The helical surface of the flagellar export chaperone FliS poses a mixed chemical problem: leucines and aromatic rings lie beside polar and charged groups, and whatever covers them must make up for the water it displaces. Here the binder is a nanobody. All structures and binding effects are computed from modelled interfaces, not measured.

Target: MLIAGAQDRIAEARGAMERQQVARQGELVGKAISIVDNLRVSLDHSKGGELAGNLGDLYDYMQRRLVEANATSDPAILAEVHGLLGTVREGWEAIPAEFRHSAT

Starting nanobody: QVQLVESGGGSVQAGGSLRLSCAASGNSGSIFSAGWFRQAPGKEREGVAALNALDGRTYYADSVKGRFTVSLDNAKNTVYLQMNSLKPEDTALYYCAATYLIRRPGPPYVGLETYWGQGTQVTVSA

Predicted structure:
Amino acid sequence: MLIAGAQDRIAEARGAMERQQVARQGELVGKAISIVDNLRVSLDHSKGGELAGNLGDLYDYMQRRLVEANATSDPAILAEVHGLLGTVREGWEAIPAEFRHSAT
Amino acid sequence: QVQLVESGGGSVQAGGSLRLSCAASGNSGSIFSAGWFRQAPGKEREGVAALNALDGRTYYADSVKGRFTVSLDNAKNTVYLQMNSLKPEDTALYYCAATYLIRRPGPPYVGLETYWGQGTQVTVSA
């Protein structure tokens, strides 16, 4: 799933940042930005309605934050974007989980 | 506080149809996922049907597959359950649940909120 892939690249970028591997950090942040852009361009505004618009704005925000995280080597910004992706991922899966827990 | 309100319940003969609706009393975000649950007297609550609003993927309990259809009207932000070929064992209190993506003015700018309705009774007589 693309969301999990973006989160994985961000987690790897945090590790690279902690080890001061600036070139690897930039590569991984760049991959995360590309995945988020794929998420953004994949939105179907005709089918997704208001949700698609809100997610589009959020993905744009994430990309801007990822650029700043890399430029400043700030792991807190990476954690912010990782958490936001987690929120979107949880929204995707929330009711299926409730469905499984309520099944007999 | 936002409250989901179900409607469309009632009594029908076996083989009949009903359509349940679920809408929020407040308007504070966009539906990410929604589902229908039911509880018959003396039984545990069970999941009936669910959907993901982003990709339209749907989920059904085996007992209702082919008879029930869950859908979302994006313009009205309303979730529906079409129940066809109803059986006496479908008799239950039916609940709607939905998870919303809520926008916020400050970081992290979004959150998830899950709301439940009070339920609507469906009774299917033999």

Numbering is sequential along each chain, not an antibody scheme. Each mutant is made from the working design, the best so far.

## Mutant 1

Binder Gly35 (CDR1) grazes target Ile95, Leu54 (CDR2) packs against target Leu51, Leu55 and Trp92, and Tyr109 (CDR3) meets target Tyr61. Does G35R+L54G+Y109T compromise binding?

Yes, predicted binding weakens, and no reliable pose emerges. Lost leucine packing may contribute, but the replacements cannot be judged separately.

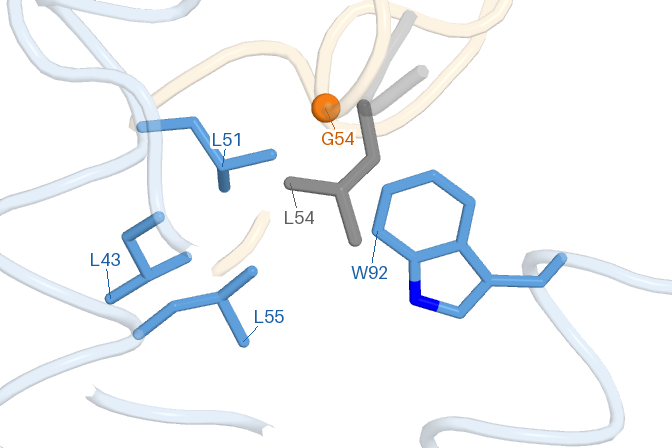
L54G beside target Leu51, Leu55 and Trp92, with the old side chain gray, the new orange and target residues blue. The close-ups each come from a single predicted structure, whose polar contacts are dashed; the description keeps to bonds found in a majority of the models.

## Mutant 2

Binder Phe32 (CDR1) nestles among target Leu51, Leu55, Val88, Gly91 and Trp92. With F32Y, would the complex be more or less stable?

About equally stable, by prediction, so Phe32 stays. Tyrosine keeps most of the packing and hydrogen-bonds to the target's Val88 backbone, perhaps just repaying the cost of burying its hydroxyl.

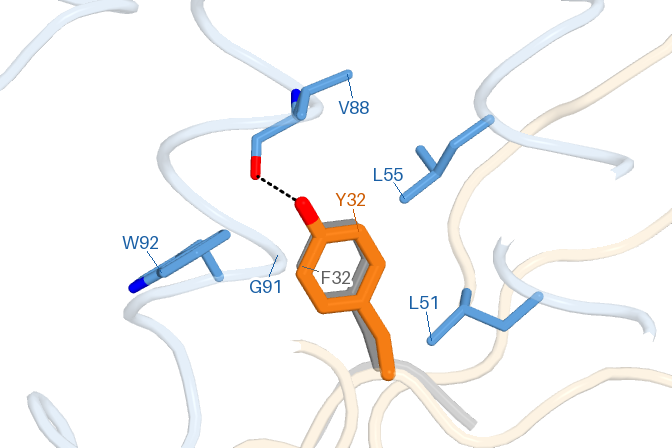
F32Y among target Leu51, Leu55, Val88, Gly91 and Trp92.

## Mutant 3

Binder Pro108 (CDR3) rests on target Leu84. Does P108L raise, lower or preserve binding?

It preserves predicted binding and is not adopted. Leucine takes over target Tyr61 from binder Tyr109, while binder Arg103 loses its hydrogen bond to target Asn54, suggesting an exchange without net gain.

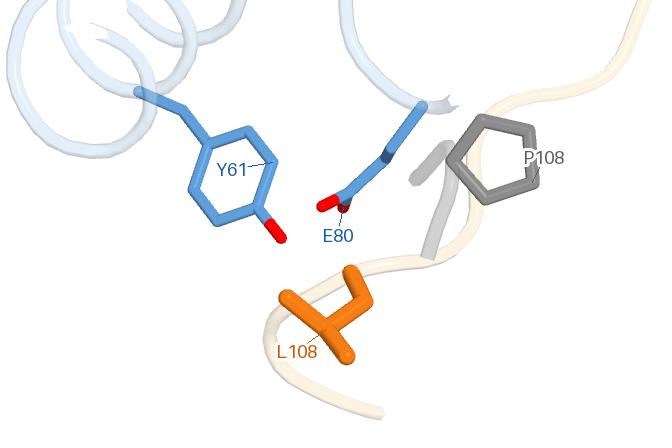
P108L near target Tyr61 and Glu80, with the old binder laid onto the new pose.

## Mutant 4

Binder Ile31 (CDR1) and Ala53 (CDR2) brush target Leu51, while binder Pro105 (CDR3) has no steady partner. Would I31R+A53T+P105S be preferred over the working design?

No, the working design is predicted to bind far better. The mutant has no dependable pose, and the sparse original contacts do not explain why.

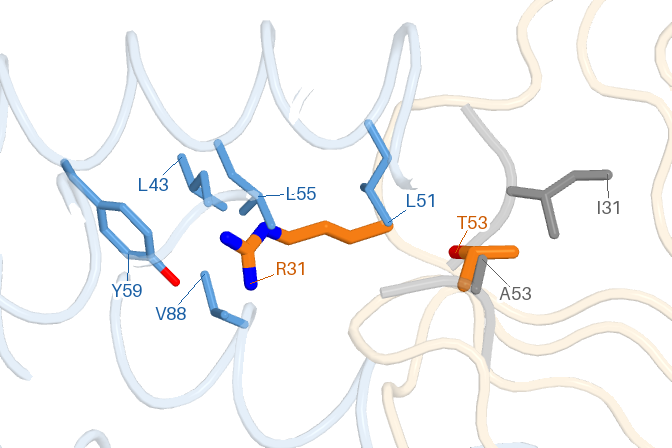
I31R+A53T laid onto the earlier pose, near target Leu43, Leu51 and Leu55.

## Mutant 5

Binder Phe32 occupies the patch around target Leu51 and Trp92. Does F32K compromise binding?

Yes, severely in the prediction, with no convincing pose. Since tyrosine is tolerated, this greasy patch probably suits a ring and resists a buried charge.

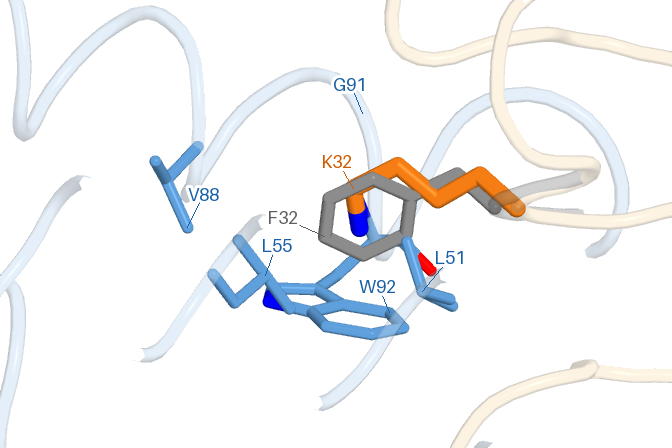
F32K among target Leu51, Leu55, Val88 and Trp92.

## Mutant 6

Binder Ser30 (CDR1) touches target Glu50 and Leu51 and hydrogen-bonds to Asn54. In CDR3, Ala97 skims target Ile95 and Tyr109 meets target Tyr61. Would S30A+A97T+Y109M make the complex more or less stable?

Modelled stability is about equal, so the working design stands. Alanine and methionine keep their predecessors' packing, and threonine finds no steady partner. Three hydrogen bonds disappear, including the serine's, suggesting that they contribute little overall.

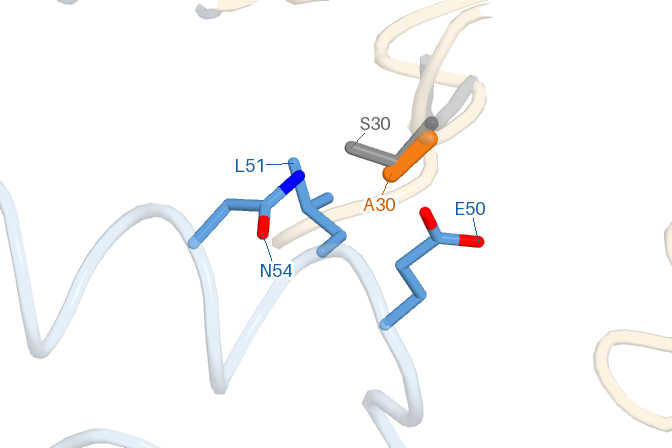
S30A beside target Glu50, Leu51 and Asn54.

## Mutant 7

In CDR2, Asn52 contacts target Trp92 and hydrogen-bonds to its backbone, while Tyr59 rests on target Pro96. In CDR3, Leu101 touches target Leu51, Asn54 and Leu55. Does N52F+Y59L+L101E raise, lower or preserve binding?

It raises predicted binding, and all three replacements enter the working design. Phenylalanine spans target Trp92 and Pro96, and leucine grazes target Phe99. Glutamate packs against target Leu51 and Asn54 and hydrogen-bonds to the latter. Both the ring and the new bond plausibly help.

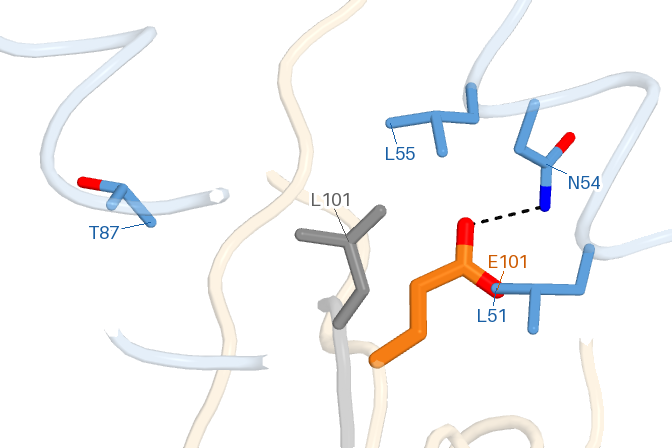
L101E beside target Leu51, Asn54 and Leu55.

## Mutant 8

Binder Leu54 now sits among target Leu43, Leu51, Ala52, Leu55 and Trp92. Would L54D be preferred for engaging the target?

No, its computed binding is far worse. Aspartate hydrogen-bonds to target Trp92 and, backbone to backbone, Asp44, but loses the leucine contacts. Those bonds probably cannot pay for placing a charge in a hydrophobic pocket.

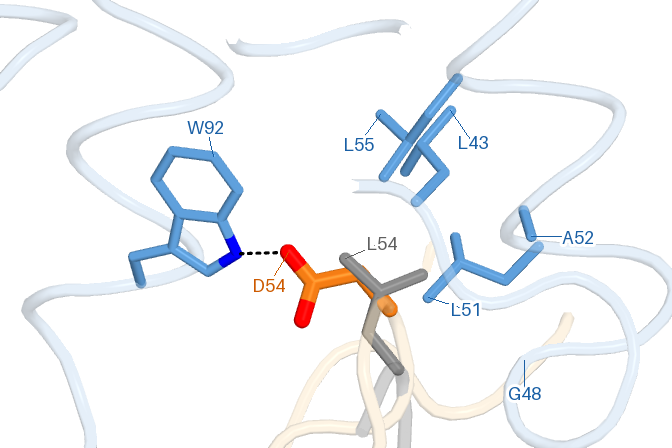
L54D among target Leu43, Leu51, Leu55 and Trp92.

## Mutant 9

Binder Glu101 touches target Leu51 and hydrogen-bonds to target Asn54. Does the reversion E101L compromise binding?

Yes, predicted binding falls. Leucine regains target Leu55 but cannot make the hydrogen bond, although binder Ser30 forms one instead. This isolates a benefit of glutamate, likely its polar contact.

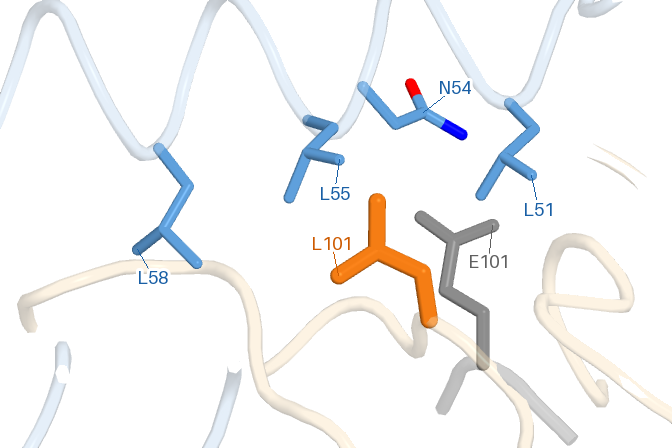
E101L beside target Leu51, Asn54 and Leu55.

## Mutant 10

Binder Ser33 (CDR1) lightly touches target Gly91 and Ile95, binder Gly35 also grazes Ile95, and binder Pro108 now meets target Tyr61. With S33G+G35Y+P108I, would the complex be more or less stable?

Less stable, in the model. Glycine makes no steady contact, tyrosine covers target Ile95, Pro96 and Phe99, and isoleucine meets target Leu58. The pose shifts, possibly to accommodate the added bulk, and binder Phe52 leaves target Trp92 and Pro96.

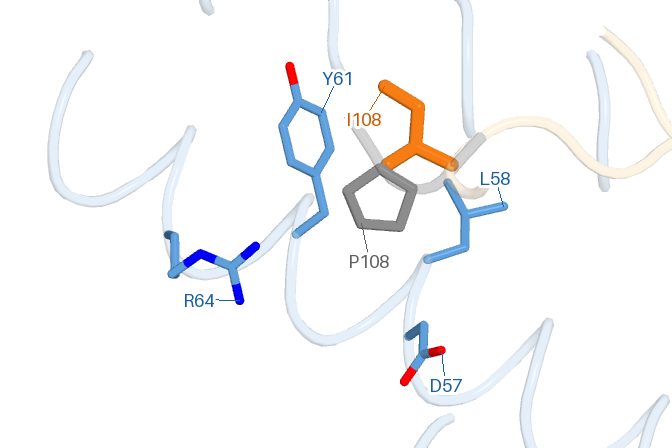
P108I near target Asp57, Leu58, Tyr61 and Arg64.

## Mutant 11

Binder Val110 (CDR3) leans on target Leu58. Does V110Y raise, lower or preserve binding?

It raises predicted binding greatly and joins the working design. Tyrosine contacts the same leucine. Its broad ring may cover that surface more fully, though the contacts alone do not explain so large a gain.

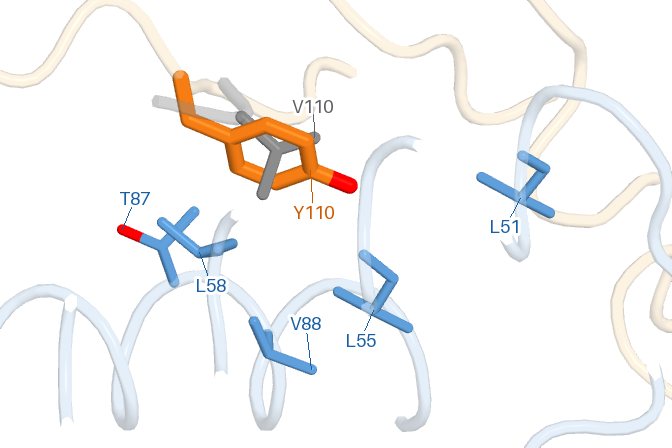
V110Y near target Leu55, Leu58 and Val88.

## Mutant 12

Binder Leu54 fills the pocket lined by target Leu43, Leu51, Ala52, Leu55 and Trp92. Would L54F be preferred?

No, the working design is expected to bind better. Phenylalanine gains a backbone hydrogen bond with target Asp44 but loses target Leu43 and Ala52, and binder Phe52 slips off Trp92. Shape apparently matters alongside hydrophobicity.

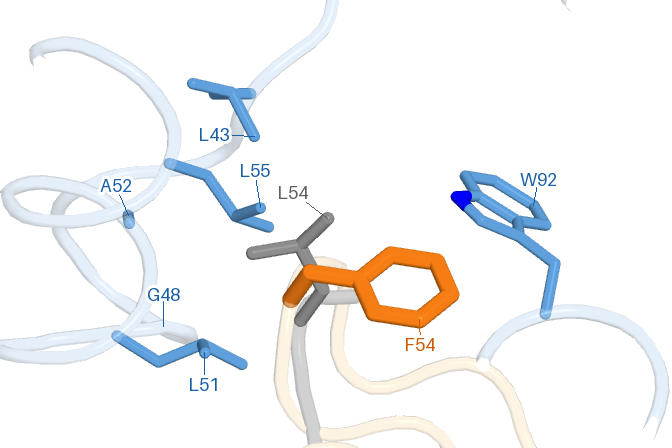
L54F among target Leu43, Leu51, Ala52 and Trp92.

## Mutant 13

Binder Ala50 (CDR2) touches target Phe99, binder Leu54 occupies its pocket, and Ala98 (CDR3) skims target Ile95. Does A50S+L54F+A98P compromise binding?

Yes, predicted binding drops sharply, leaving no trustworthy pose. L54F is unfavorable alone, and serine's polarity or proline's backbone constraint may add to the harm.

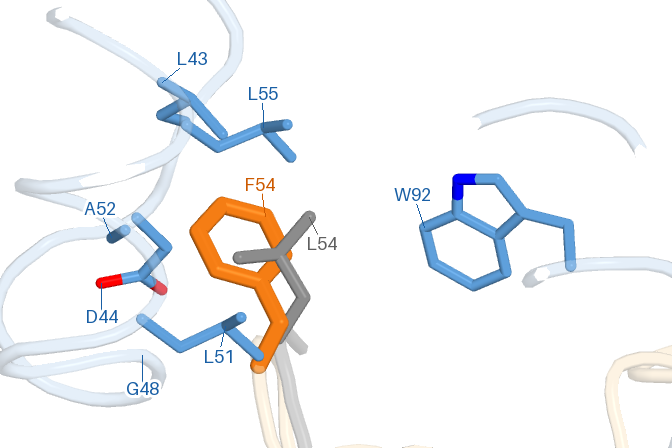
L54F laid onto the earlier pose, near target Leu43, Asp44, Leu51 and Trp92.

## Mutant 14

Binder Glu101 lies against target Leu51 and Asn54, hydrogen-bonding to the latter. Would E101D make the complex more or less stable?

Far less stable, by prediction. Aspartate keeps the charge and hydrogen bond but loses packing against Asn54. Being shorter, it may hold its charge too near the hydrophobic surface, a cost leucine would not pay.

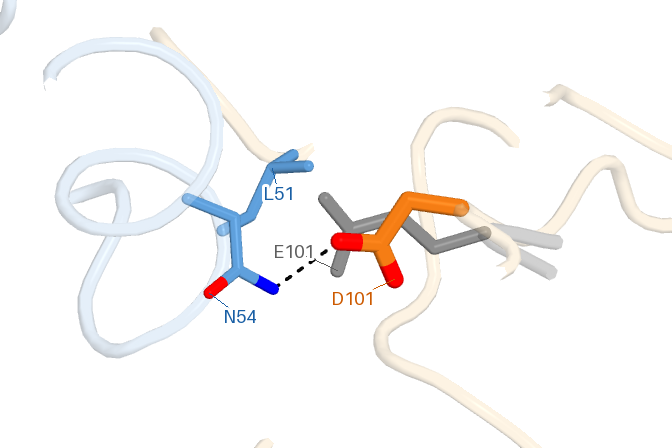
E101D beside target Leu51 and Asn54.

## Mutant 15

Binder Ala98 only just reaches target Ile95. Does A98G raise, lower or preserve binding?

It raises computed binding and is carried forward. Glycine's own contact stays marginal, but binder Ser33 gains a hydrogen bond to the target's Gly91 backbone. Removing the methyl group may let nearby loops settle.

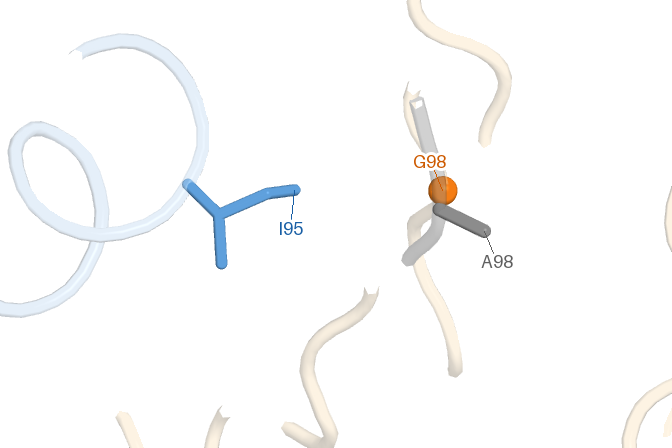
A98G near target Ile95.

## Mutant 16

Binder Tyr110 now covers target Leu55 and Leu58. Would Y110G be preferred?

No, predicted binding is weaker. Glycine has no steady partner, and binder Pro108 loses target Leu58 and Leu84, although binder Tyr109 picks up Leu58. The ring probably both packs and braces the loop.

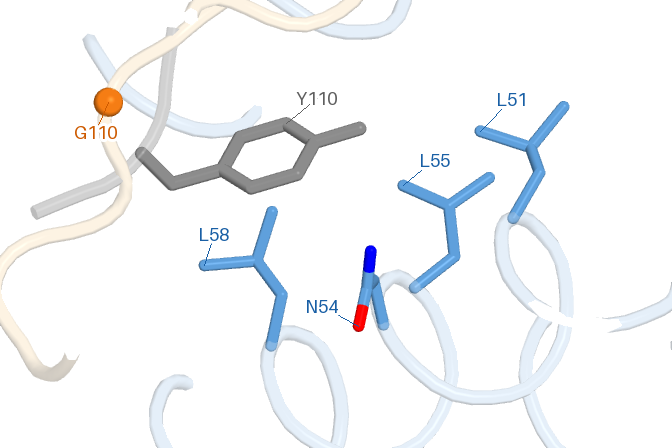
Y110G near target Leu51, Asn54, Leu55 and Leu58.

## Mutant 17

Binder Leu112 (CDR3) rests against target Thr87. Does L112S compromise binding?

Yes, the predicted loss is large. Serine hydrogen-bonds to the Thr87 backbone, which seems a poor substitute for leucine's nonpolar cover.

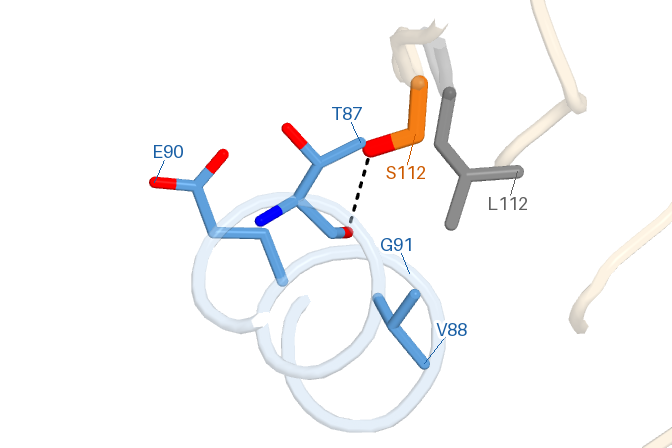
L112S near target Thr87, Val88, Glu90 and Gly91.

## The resulting design

The overall best carries N52F+Y59L+A98G+L101E+V110Y. It is predicted to bind far better than the start, with a confidently modelled interface.

Final sequence: QVQLVESGGGSVQAGGSLRLSCAASGNSGSIFSAGWFRQAPGKEREGVAALFALDGRTLYADSVKGRFTVSLDNAKNTVYLQMNSLKPEDTALYYCAGTYEIRRPGPPYYGLETYWGQGTQVTVSA

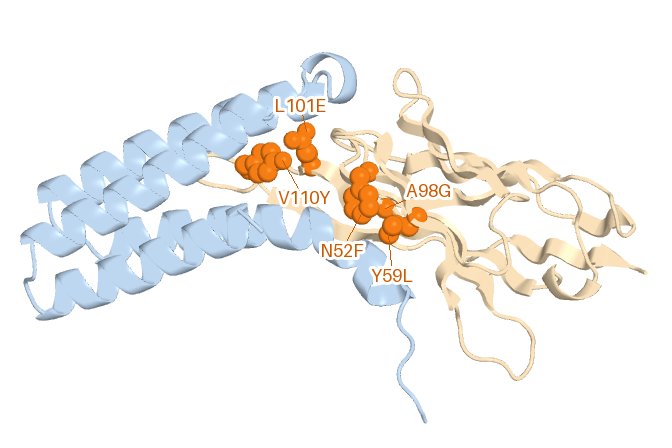
The final complex, with the target pale blue, the binder pale orange and changed side chains as orange spheres.

The predictions favor well-fitted hydrophobic cover around target Leu51, Leu55, Leu58, Thr87 and Trp92. On the binder, that means an aromatic ring at 32, leucine at 54 and 112, and tyrosine at 110. They also favor glutamate at 101, reaching target Asn54, and glycine at 98. Binder Phe52 and Leu59 belong to an improving combination, but neither is tested alone.

The same predictions argue against lysine at 32, aspartate or phenylalanine at 54, aspartate or leucine at 101, and small side chains at 110 or 112. Above all, they disfavor giving up snug packing at 54 or 112 for a new hydrogen bond.